**Biochemist:** The target is a carboxypeptidase-like regulatory domain-containing protein from Bacteroides, and the binder is a helical miniprotein of 94 residues.

Target sequence: MPQPWRQDRQWQAVAGKVTDRQGNPVEFANIVLFSLPDSAFVTGAVSGADGNFRLSVQEHKGLLKVSSVGYATLYRECKAGDTLDLILEADTRLLDEVVVKAICPRRA

Starting binder: SEEEMEEIIEEIRELLEEVAERNPDEILDEMLDPVRFLRFALKKGDYAMMINILNALLHRLKKYEKRFPEDKEDVDELREMVEEIKEKVEEESQ

This is the structural model for those sequences.
Amino acid sequence: MPQPWRQDRQWQAVAGKVTDRQGNPVEFANIVLFSLPDSAFVTGAVSGADGNFRLSVQEHKGLLKVSSVGYATLYRECKAGDTLDLILEADTRLLDEVVVKAICPRRA
Amino acid sequence: SEEEMEEIIEEIRELLEEVAERNPDEILDEMLDPVRFLRFALKKGDYAMMINILNALLHRLKKYEKRFPEDKEDVDELREMVEEIKEKVEEESQ
Repeated sequence: MPQPWRQDRQWQAVAGKVTDRQGNPVEFANIVLFSLPDSAFVTGAVSGADGNFRLSVQEHKGLLKVSSVGYATLYRECKAGDTLDLILEADTRLLDEVVVKAICPRRA
Repeated sequence: SEEEMEEIIEEIRELLEEVAERNPDEILDEMLDPVRFLRFALKKGDYAMMINILNALLHRLKKYEKRFPEDKEDVDELREMVEEIKEKVEEESQ
């Protein structure tokens, strides 16, 4: 007999907290999940005021891309059920790239 | 309705991409992914996730307007569309 509770099976969570190096929460960070190995977009979220995020996923494993203005982009492998602490580093390269693009544009 | 919100989300995406072509800026790049997340959340009916994403968009729009006041008209249009979706999310959750 079919069970109604089985629809949308295997919804699991990848959750965590995004902070800076000092442990301060990073609000509104973009968290994108890509499937592996094909690197296709799966889902995404933004971190809240406490730095927390939650993704509802059916994928067994994937790659997180975490970004926020002023921070270097973080990549982290993950799997369904993970709870992750993600620390973003300030992106001094972004400021340098803006100067370089103004003088000698190149792709980063 | 879901169809109405989907149309508004597409209009937001189109206007964001248009503005970003004129003024490539990291704030605009950081808004394009949330618009994609918003479409996904809408299809799942995850209204709590939608509200969080919409608030992030409003925050980014305020920061963008401060850096580029010459784009105020586009920012105002984007803000109105984001706020319209927020209102519809509240109506759809009933």

Where do they meet?

**Structural biologist:** Mostly on the target's strands, around F28, N30, V32 and G44 to V46, with loop residues F41 and V69 also involved. The binder presents its second and third helices. Every structure and binding effect here is predicted, with none measured in a laboratory. We compare each candidate with the template, the best design so far, and its mutations carry forward only if it improves on that design.

**Biochemist:** What happens with E to A at position 30 and P to I at position 34?

**Structural biologist:** The modelled interaction gets much weaker. In the template's second helix, E30 hydrogen-bonds to target N30 and S67 and rests against V69, while binder P34 lies on target N30 and V46. The candidate has no reliable placement. Alanine cannot make glutamate's side-chain hydrogen bonds, but either mutation could be responsible.

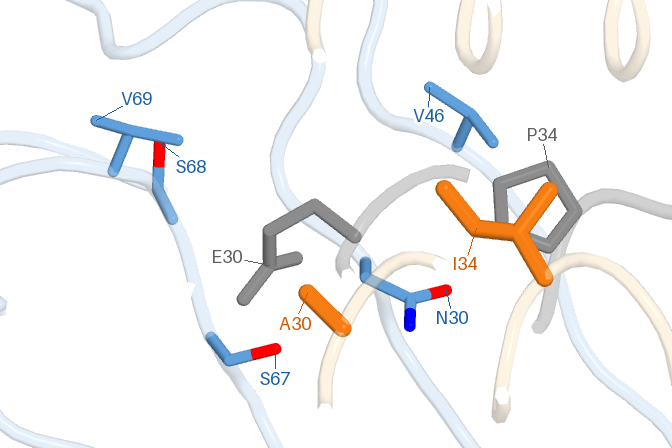
E to A at position 30 and P to I at position 34, with old side chains gray, new ones orange, and target N30, V46, S67, S68 and V69 blue. The close-ups each come from a single predicted structure, whose polar contacts are dashed; some don't hold up in repeat predictions, and the text doesn't count them.

**Biochemist:** And E to P at position 26, with H to N at position 59?

**Structural biologist:** The modelled interaction is essentially unchanged, so the template stays. Proline only grazes target V69, where glutamate packed, but binder I27 now meets that valine, perhaps compensating. In the third helix, asparagine lies against target F28 as histidine did.

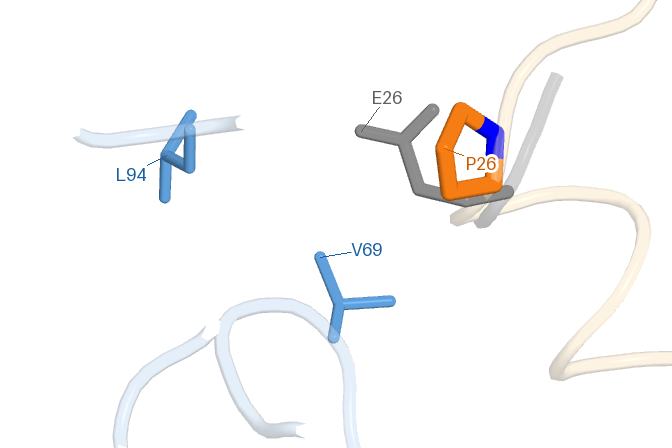
E to P at position 26, with target V69 and L94.

**Biochemist:** How about E to A at position 30 with F to D at position 37?

**Structural biologist:** That makes the modelled interaction far weaker. Binder F37, in the second helix, covers a largely nonpolar patch formed by target N30, V32, F41, G44, A45 and V46. Burying a charge there is probably costly, though the candidate's position is uncertain and it also lacks binder E30.

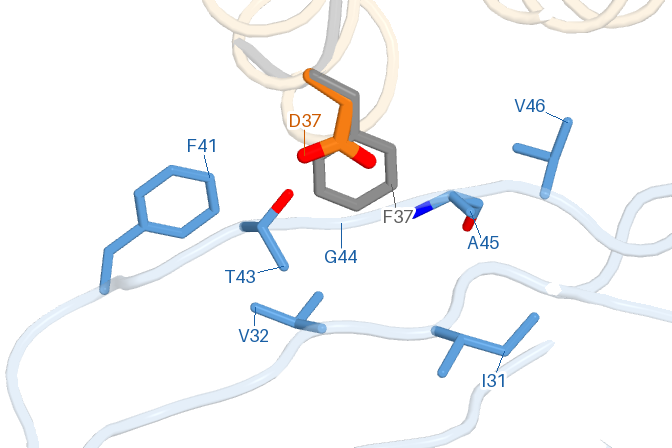
F to D at position 37, overlaid on the template's pose, with target V32, F41 and G44 to V46.

**Biochemist:** What does D to F at position 33 do alone?

**Structural biologist:** The modelled interaction weakens. The aspartate only brushes target N30 and V32, and with phenylalanine there is no dependable arrangement to inspect. Those light contacts don't explain the loss.

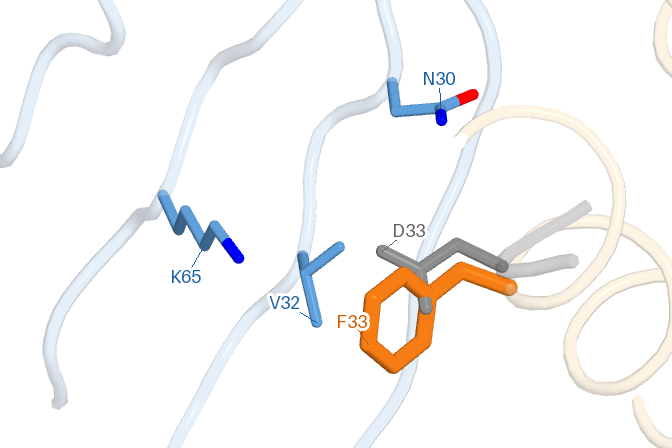
D to F at position 33, with target N30, V32 and K65.

**Biochemist:** What about R to L at position 36 and H to Y at position 59?

**Structural biologist:** The modelled interaction gets stronger, and this candidate becomes the template. The partners stay the same: binder position 36 meets target F41, and binder position 59 meets target F28. Uncharged leucine and the broader tyrosine ring may suit those aromatic surfaces better, but their contributions can't be separated.

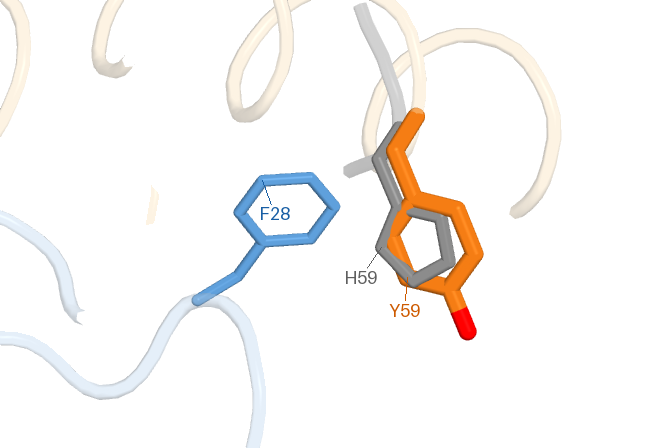
H to Y at position 59, with target F28.

**Biochemist:** Then E to Q at position 30, I to T at position 53 and N to D at position 55?

**Structural biologist:** These give a weaker modelled interaction. In this template, E30 lies against target S68 and V69, hydrogen-bonds to the V69 backbone, and uses its own backbone to bond to target N30. Glutamine only skims that region. In the third helix, position 53 loses a faint contact with target V46, and position 55 leaves target F28. The binder shifts, and its L36 comes off target F41, so the damage is widespread and hard to assign.

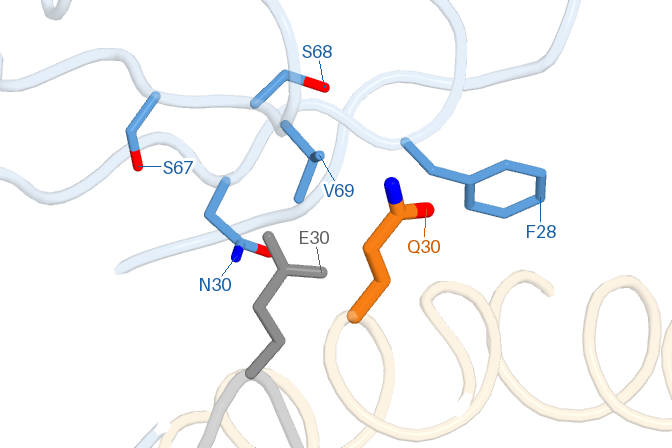
E to Q at position 30, with target F28, N30 and S67 to V69.

**Biochemist:** Suppose E to Q at position 30 comes with F to L at position 37 and E to A at position 92?

**Structural biologist:** The modelled interaction again gets weaker. Here glutamine keeps the hydrogen bonds, but leucine loses phenylalanine's contacts with target N30 and V46. Position 92, in the fourth helix, has no lasting contact either way. Reduced coverage by leucine is a plausible cause, even though binder I27 gains target V69, and binder D33 gains packing on target V32 and a salt bridge to K65.

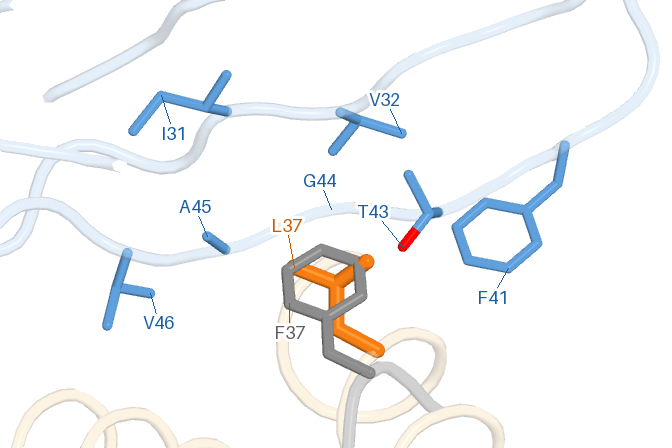
F to L at position 37, with target V32, F41 and G44 to V46.

**Biochemist:** What of M to F at position 49?

**Structural biologist:** A much weaker modelled interaction results. This third-helix methionine lightly touches target G44, A45 and R54. A rigid ring may not fit where a flexible chain does, although the candidate's placement is too uncertain to show a clash.

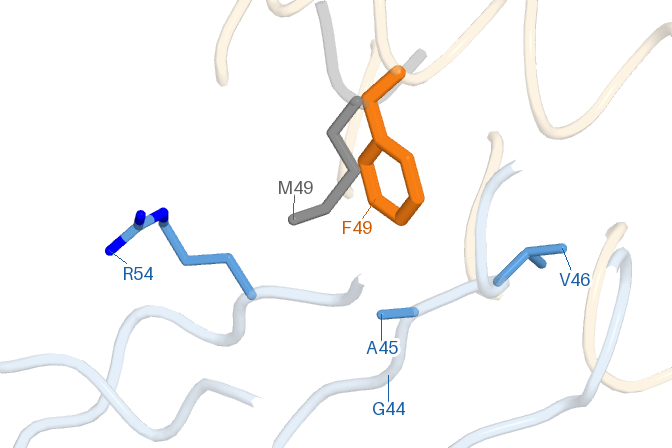
M to F at position 49, with target G44 to V46 and R54.

**Biochemist:** And E to I at position 30, F to L at position 37 and Y to F at position 59?

**Structural biologist:** Together they weaken the modelled interaction. Isoleucine keeps its backbone bond to target N30 but loses the bond to the V69 backbone. Leucine covers only target F41 and G44, while binder F59 still meets target F28. Binder E26 also approaches target D91, a like charge. New contacts from binder I27 and D33 to target V69 and K65, respectively, apparently don't compensate.

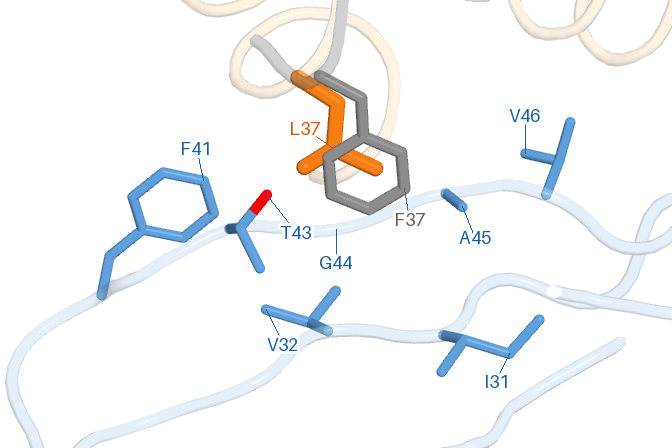
F to L at position 37, with target V32, F41 and T43 to V46.

**Biochemist:** How does F to H at position 37 fare by itself?

**Structural biologist:** The modelled interaction becomes far weaker. Phenylalanine's broad contact around target V32, F41 and V46 gives way to an unresolved arrangement. Histidine is aromatic too, but smaller and more polar, which suggests that this patch needs hydrophobic coverage more than it needs a ring.

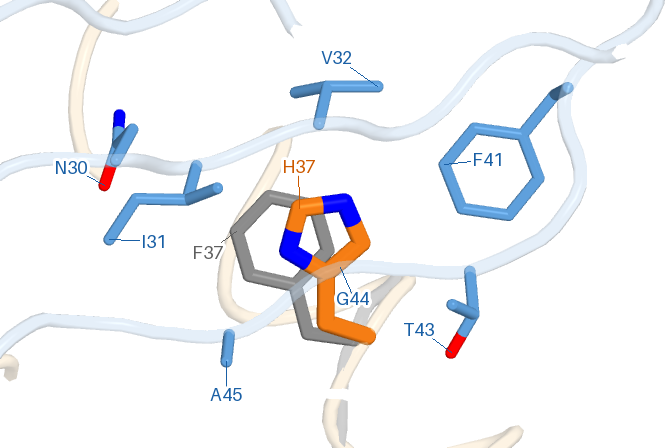
F to H at position 37, overlaid on the template's pose, with target N30, V32, F41 and G44.

**Biochemist:** Consider E to L at position 26, K to R at position 44 and D to L at position 46.

**Structural biologist:** The modelled interaction weakens sharply, leaving no trustworthy placement. In the template, E26 rests on target V69, binder K44 grazes target W11, T43 and S56, and the binder's loop residue D46 has no steady partner. Such modest contacts don't account for so large a loss.

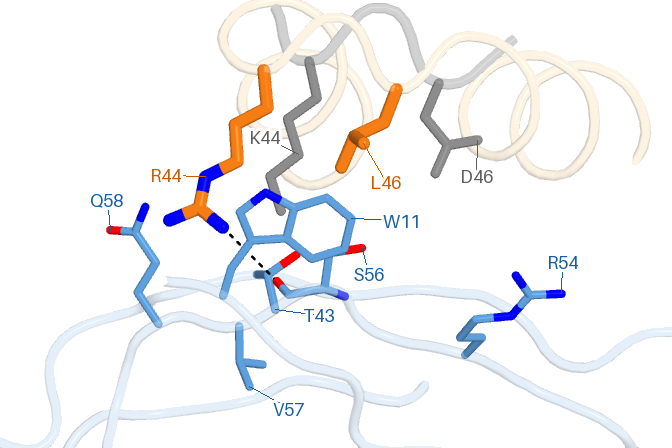
K to R at position 44 and D to L at position 46, with target W11, T43, R54 and S56.

**Biochemist:** What follows from P to A at position 34, K to L at position 44 and N to Q at position 55?

**Structural biologist:** A far weaker modelled interaction. The mutations alter proline's fit against target N30 and V46, lysine's glancing contacts, and asparagine's packing on target F28. The candidate can't be positioned with confidence, so the cause stays open.

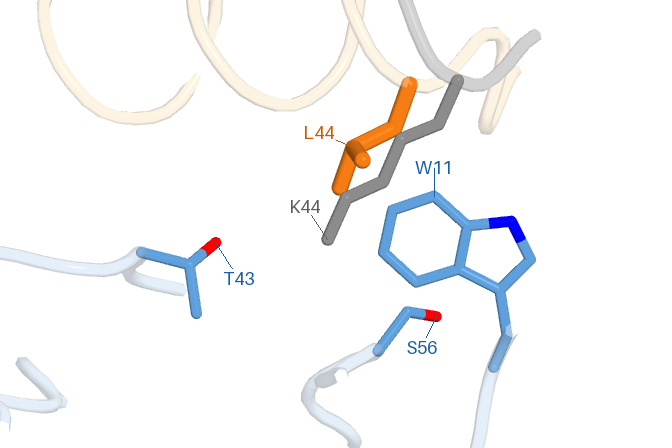
K to L at position 44, with target W11, T43 and S56.

**Biochemist:** And F to L at position 37 with F to K at position 40?

**Structural biologist:** The modelled interaction gets weaker. Leucine reaches target F41, T43 and G44 but gives up N30, V32, A45 and V46. Lysine, a helical turn along, still lies against target F41. Lost coverage could explain it, as could a charge beside that ring.

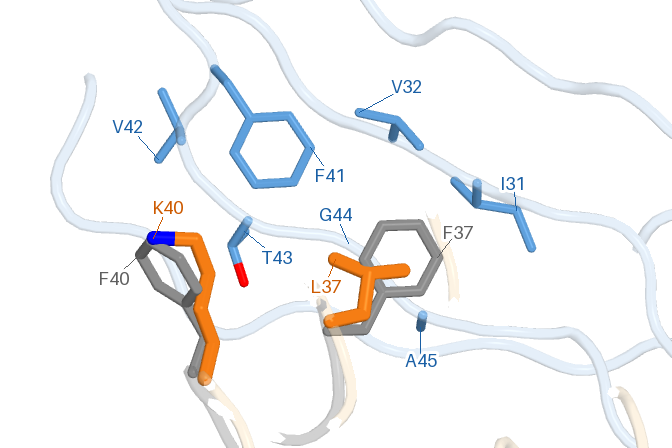
F to L at position 37 and F to K at position 40, with target V32 and F41 to A45.

**Biochemist:** What about E to S at position 30, P to H at position 34 and D to Q at position 46?

**Structural biologist:** This candidate's modelled interaction is much weaker, and its placement is unclear. Serine may be too short to reach the target's V69 backbone as glutamate does, and histidine may crowd target N30 and V46, where proline sits. The binder's loop aspartate has no stable contact to lose.

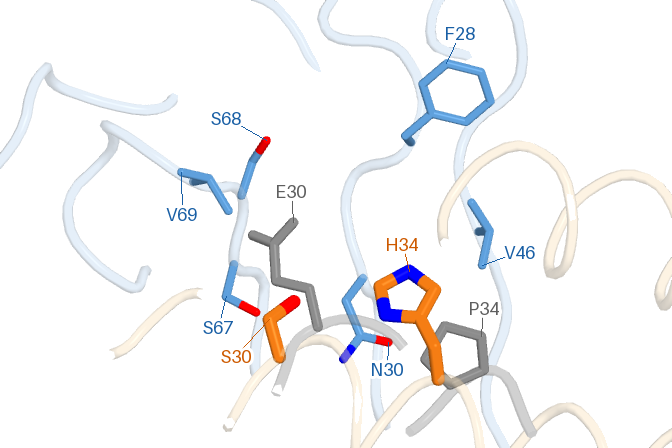
E to S at position 30 and P to H at position 34, with target N30, V46 and S67 to V69.

**Biochemist:** How about just F to V at position 40?

**Structural biologist:** The modelled interaction gets stronger, and V40 joins L36 and Y59 in the template. Both side chains pack against target F41, so the contacts alone don't explain the gain. Possibly a compact hydrophobic group fits beside that ring more easily.

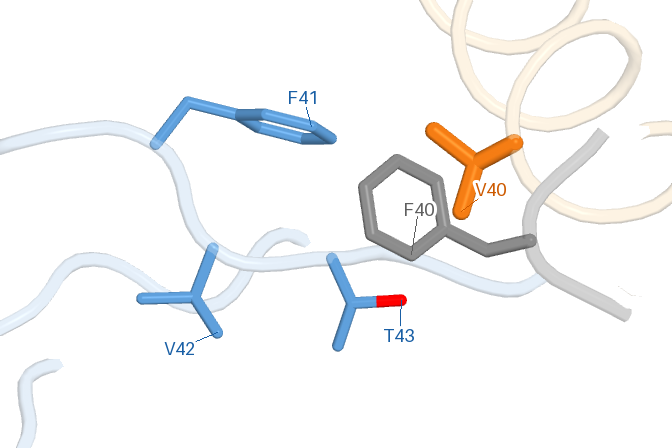
F to V at position 40, with target F41, V42 and T43.

**Biochemist:** Take L to W at position 36, F to H at position 37 and R to A at position 60.

**Structural biologist:** They leave the modelled interaction far weaker, with no credible arrangement. Tryptophan adds bulk where leucine meets target F41, and alanine can't reproduce arginine's hydrogen bond to the target's F28 backbone. Histidine at position 37 is already damaging alone, so we learn little about the other two.

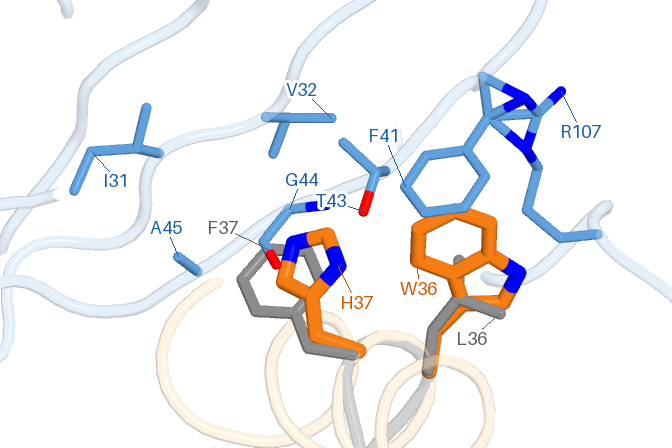
F to H at position 37 and L to W at position 36, overlaid on the template's pose, with target V32, F41, G44 and R107.

**Biochemist:** What does E to Y at position 26 do?

**Structural biologist:** It weakens the modelled interaction. Glutamate rests on target V69, whereas tyrosine finds no steady partner, and binder E30 loses its packing on target S68. Since the earlier proline candidate tolerates a looser contact with target V69, the indirect change may matter more.

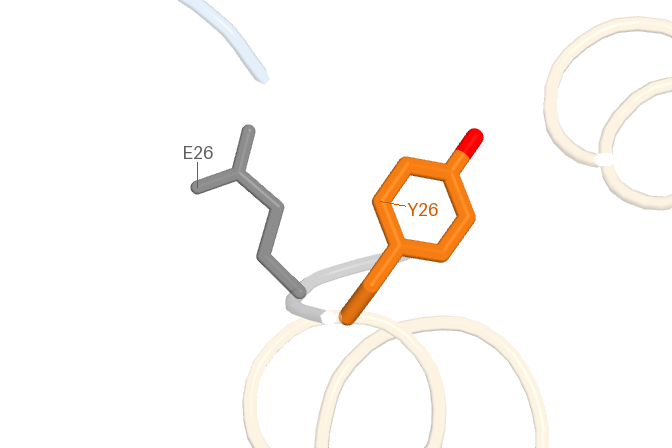
E to Y at position 26, with the old binder overlaid on the new pose and no target residue near enough to draw.

**Biochemist:** And P to T at position 34, F to I at position 37 and N to H at position 52?

**Structural biologist:** The modelled interaction gets much stronger, making this the template. Threonine hydrogen-bonds to target N30, where proline only packed. Isoleucine gives up target F41 but retains N30, V32 and G44 to V46, coverage that none of the leucine candidates achieves. In the third helix, asparagine only brushed target F28 and V46; histidine packs against both and hydrogen-bonds to the S47 backbone.

Elsewhere, binder D33 gains target V32 and a salt bridge to K65, and binder I53 settles on target V46. Binder E26 and E30 stop packing on target V69, as does binder M49 on target A45. Adding hydrogen bonds while preserving hydrophobic coverage may explain the gain, but no single mutation can take the credit.

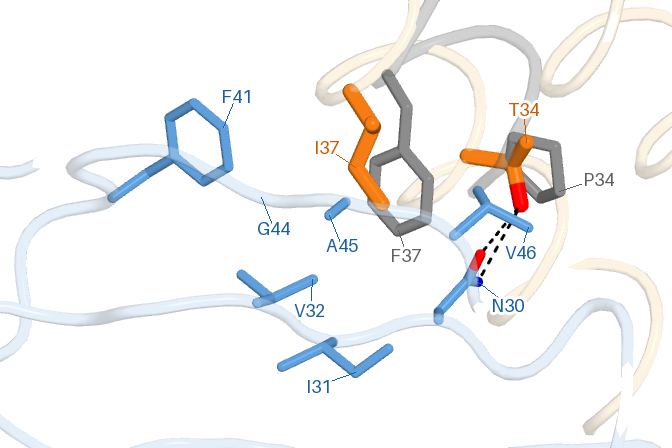
F to I at position 37 and P to T at position 34, with target N30, V32, F41 and G44 to V46.

**Biochemist:** Which design comes out best overall?

**Structural biologist:** That one, carrying T34, L36, I37, V40, H52 and Y59. Its modelled interaction is far stronger than the starting design's, and its interface is confidently predicted.

Final binder: SEEEMEEIIEEIRELLEEVAERNPDEILDEMLDTVLILRVALKKGDYAMMIHILNALLYRLKKYEKRFPEDKEDVDELREMVEEIKEKVEEESQ

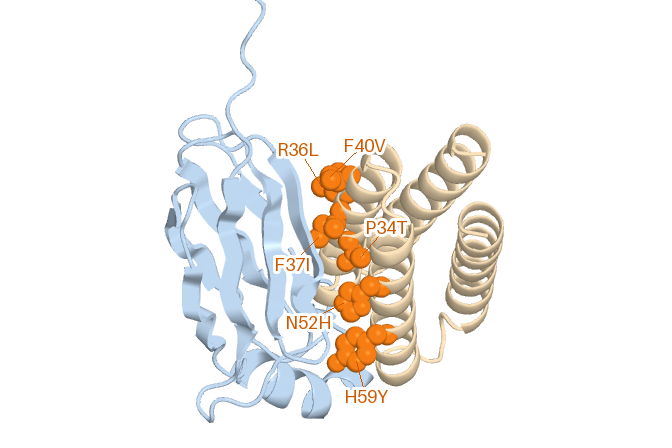
The whole final complex, with the target pale blue, the binder pale orange, and side chains that differ from the start as orange spheres.

**Biochemist:** So what does this target want from a binder?

**Structural biologist:** The predictions favor a hydrophobic residue at binder position 37 that spans target V32 and G44 to V46, as isoleucine or phenylalanine does. They favor aliphatic side chains at positions 36 and 40 against target F41. From the third helix, binder H52, N55, A56 and Y59 gather around target F28, with binder I53 on target V46.

Polar contacts surround that packing in the best design. Binder E30 and T34 bond to target N30, binder E30, H52 and R60 bond to the target's backbone, and binder D33 and E26 form salt bridges with target K65 and R93, respectively.

The predictions disfavor histidine at position 37 and aromatic replacements at positions 26, 33 and 49. Leucine or aspartate at position 37 and replacements for binder E30 also look best avoided, though that evidence comes only from combined mutations.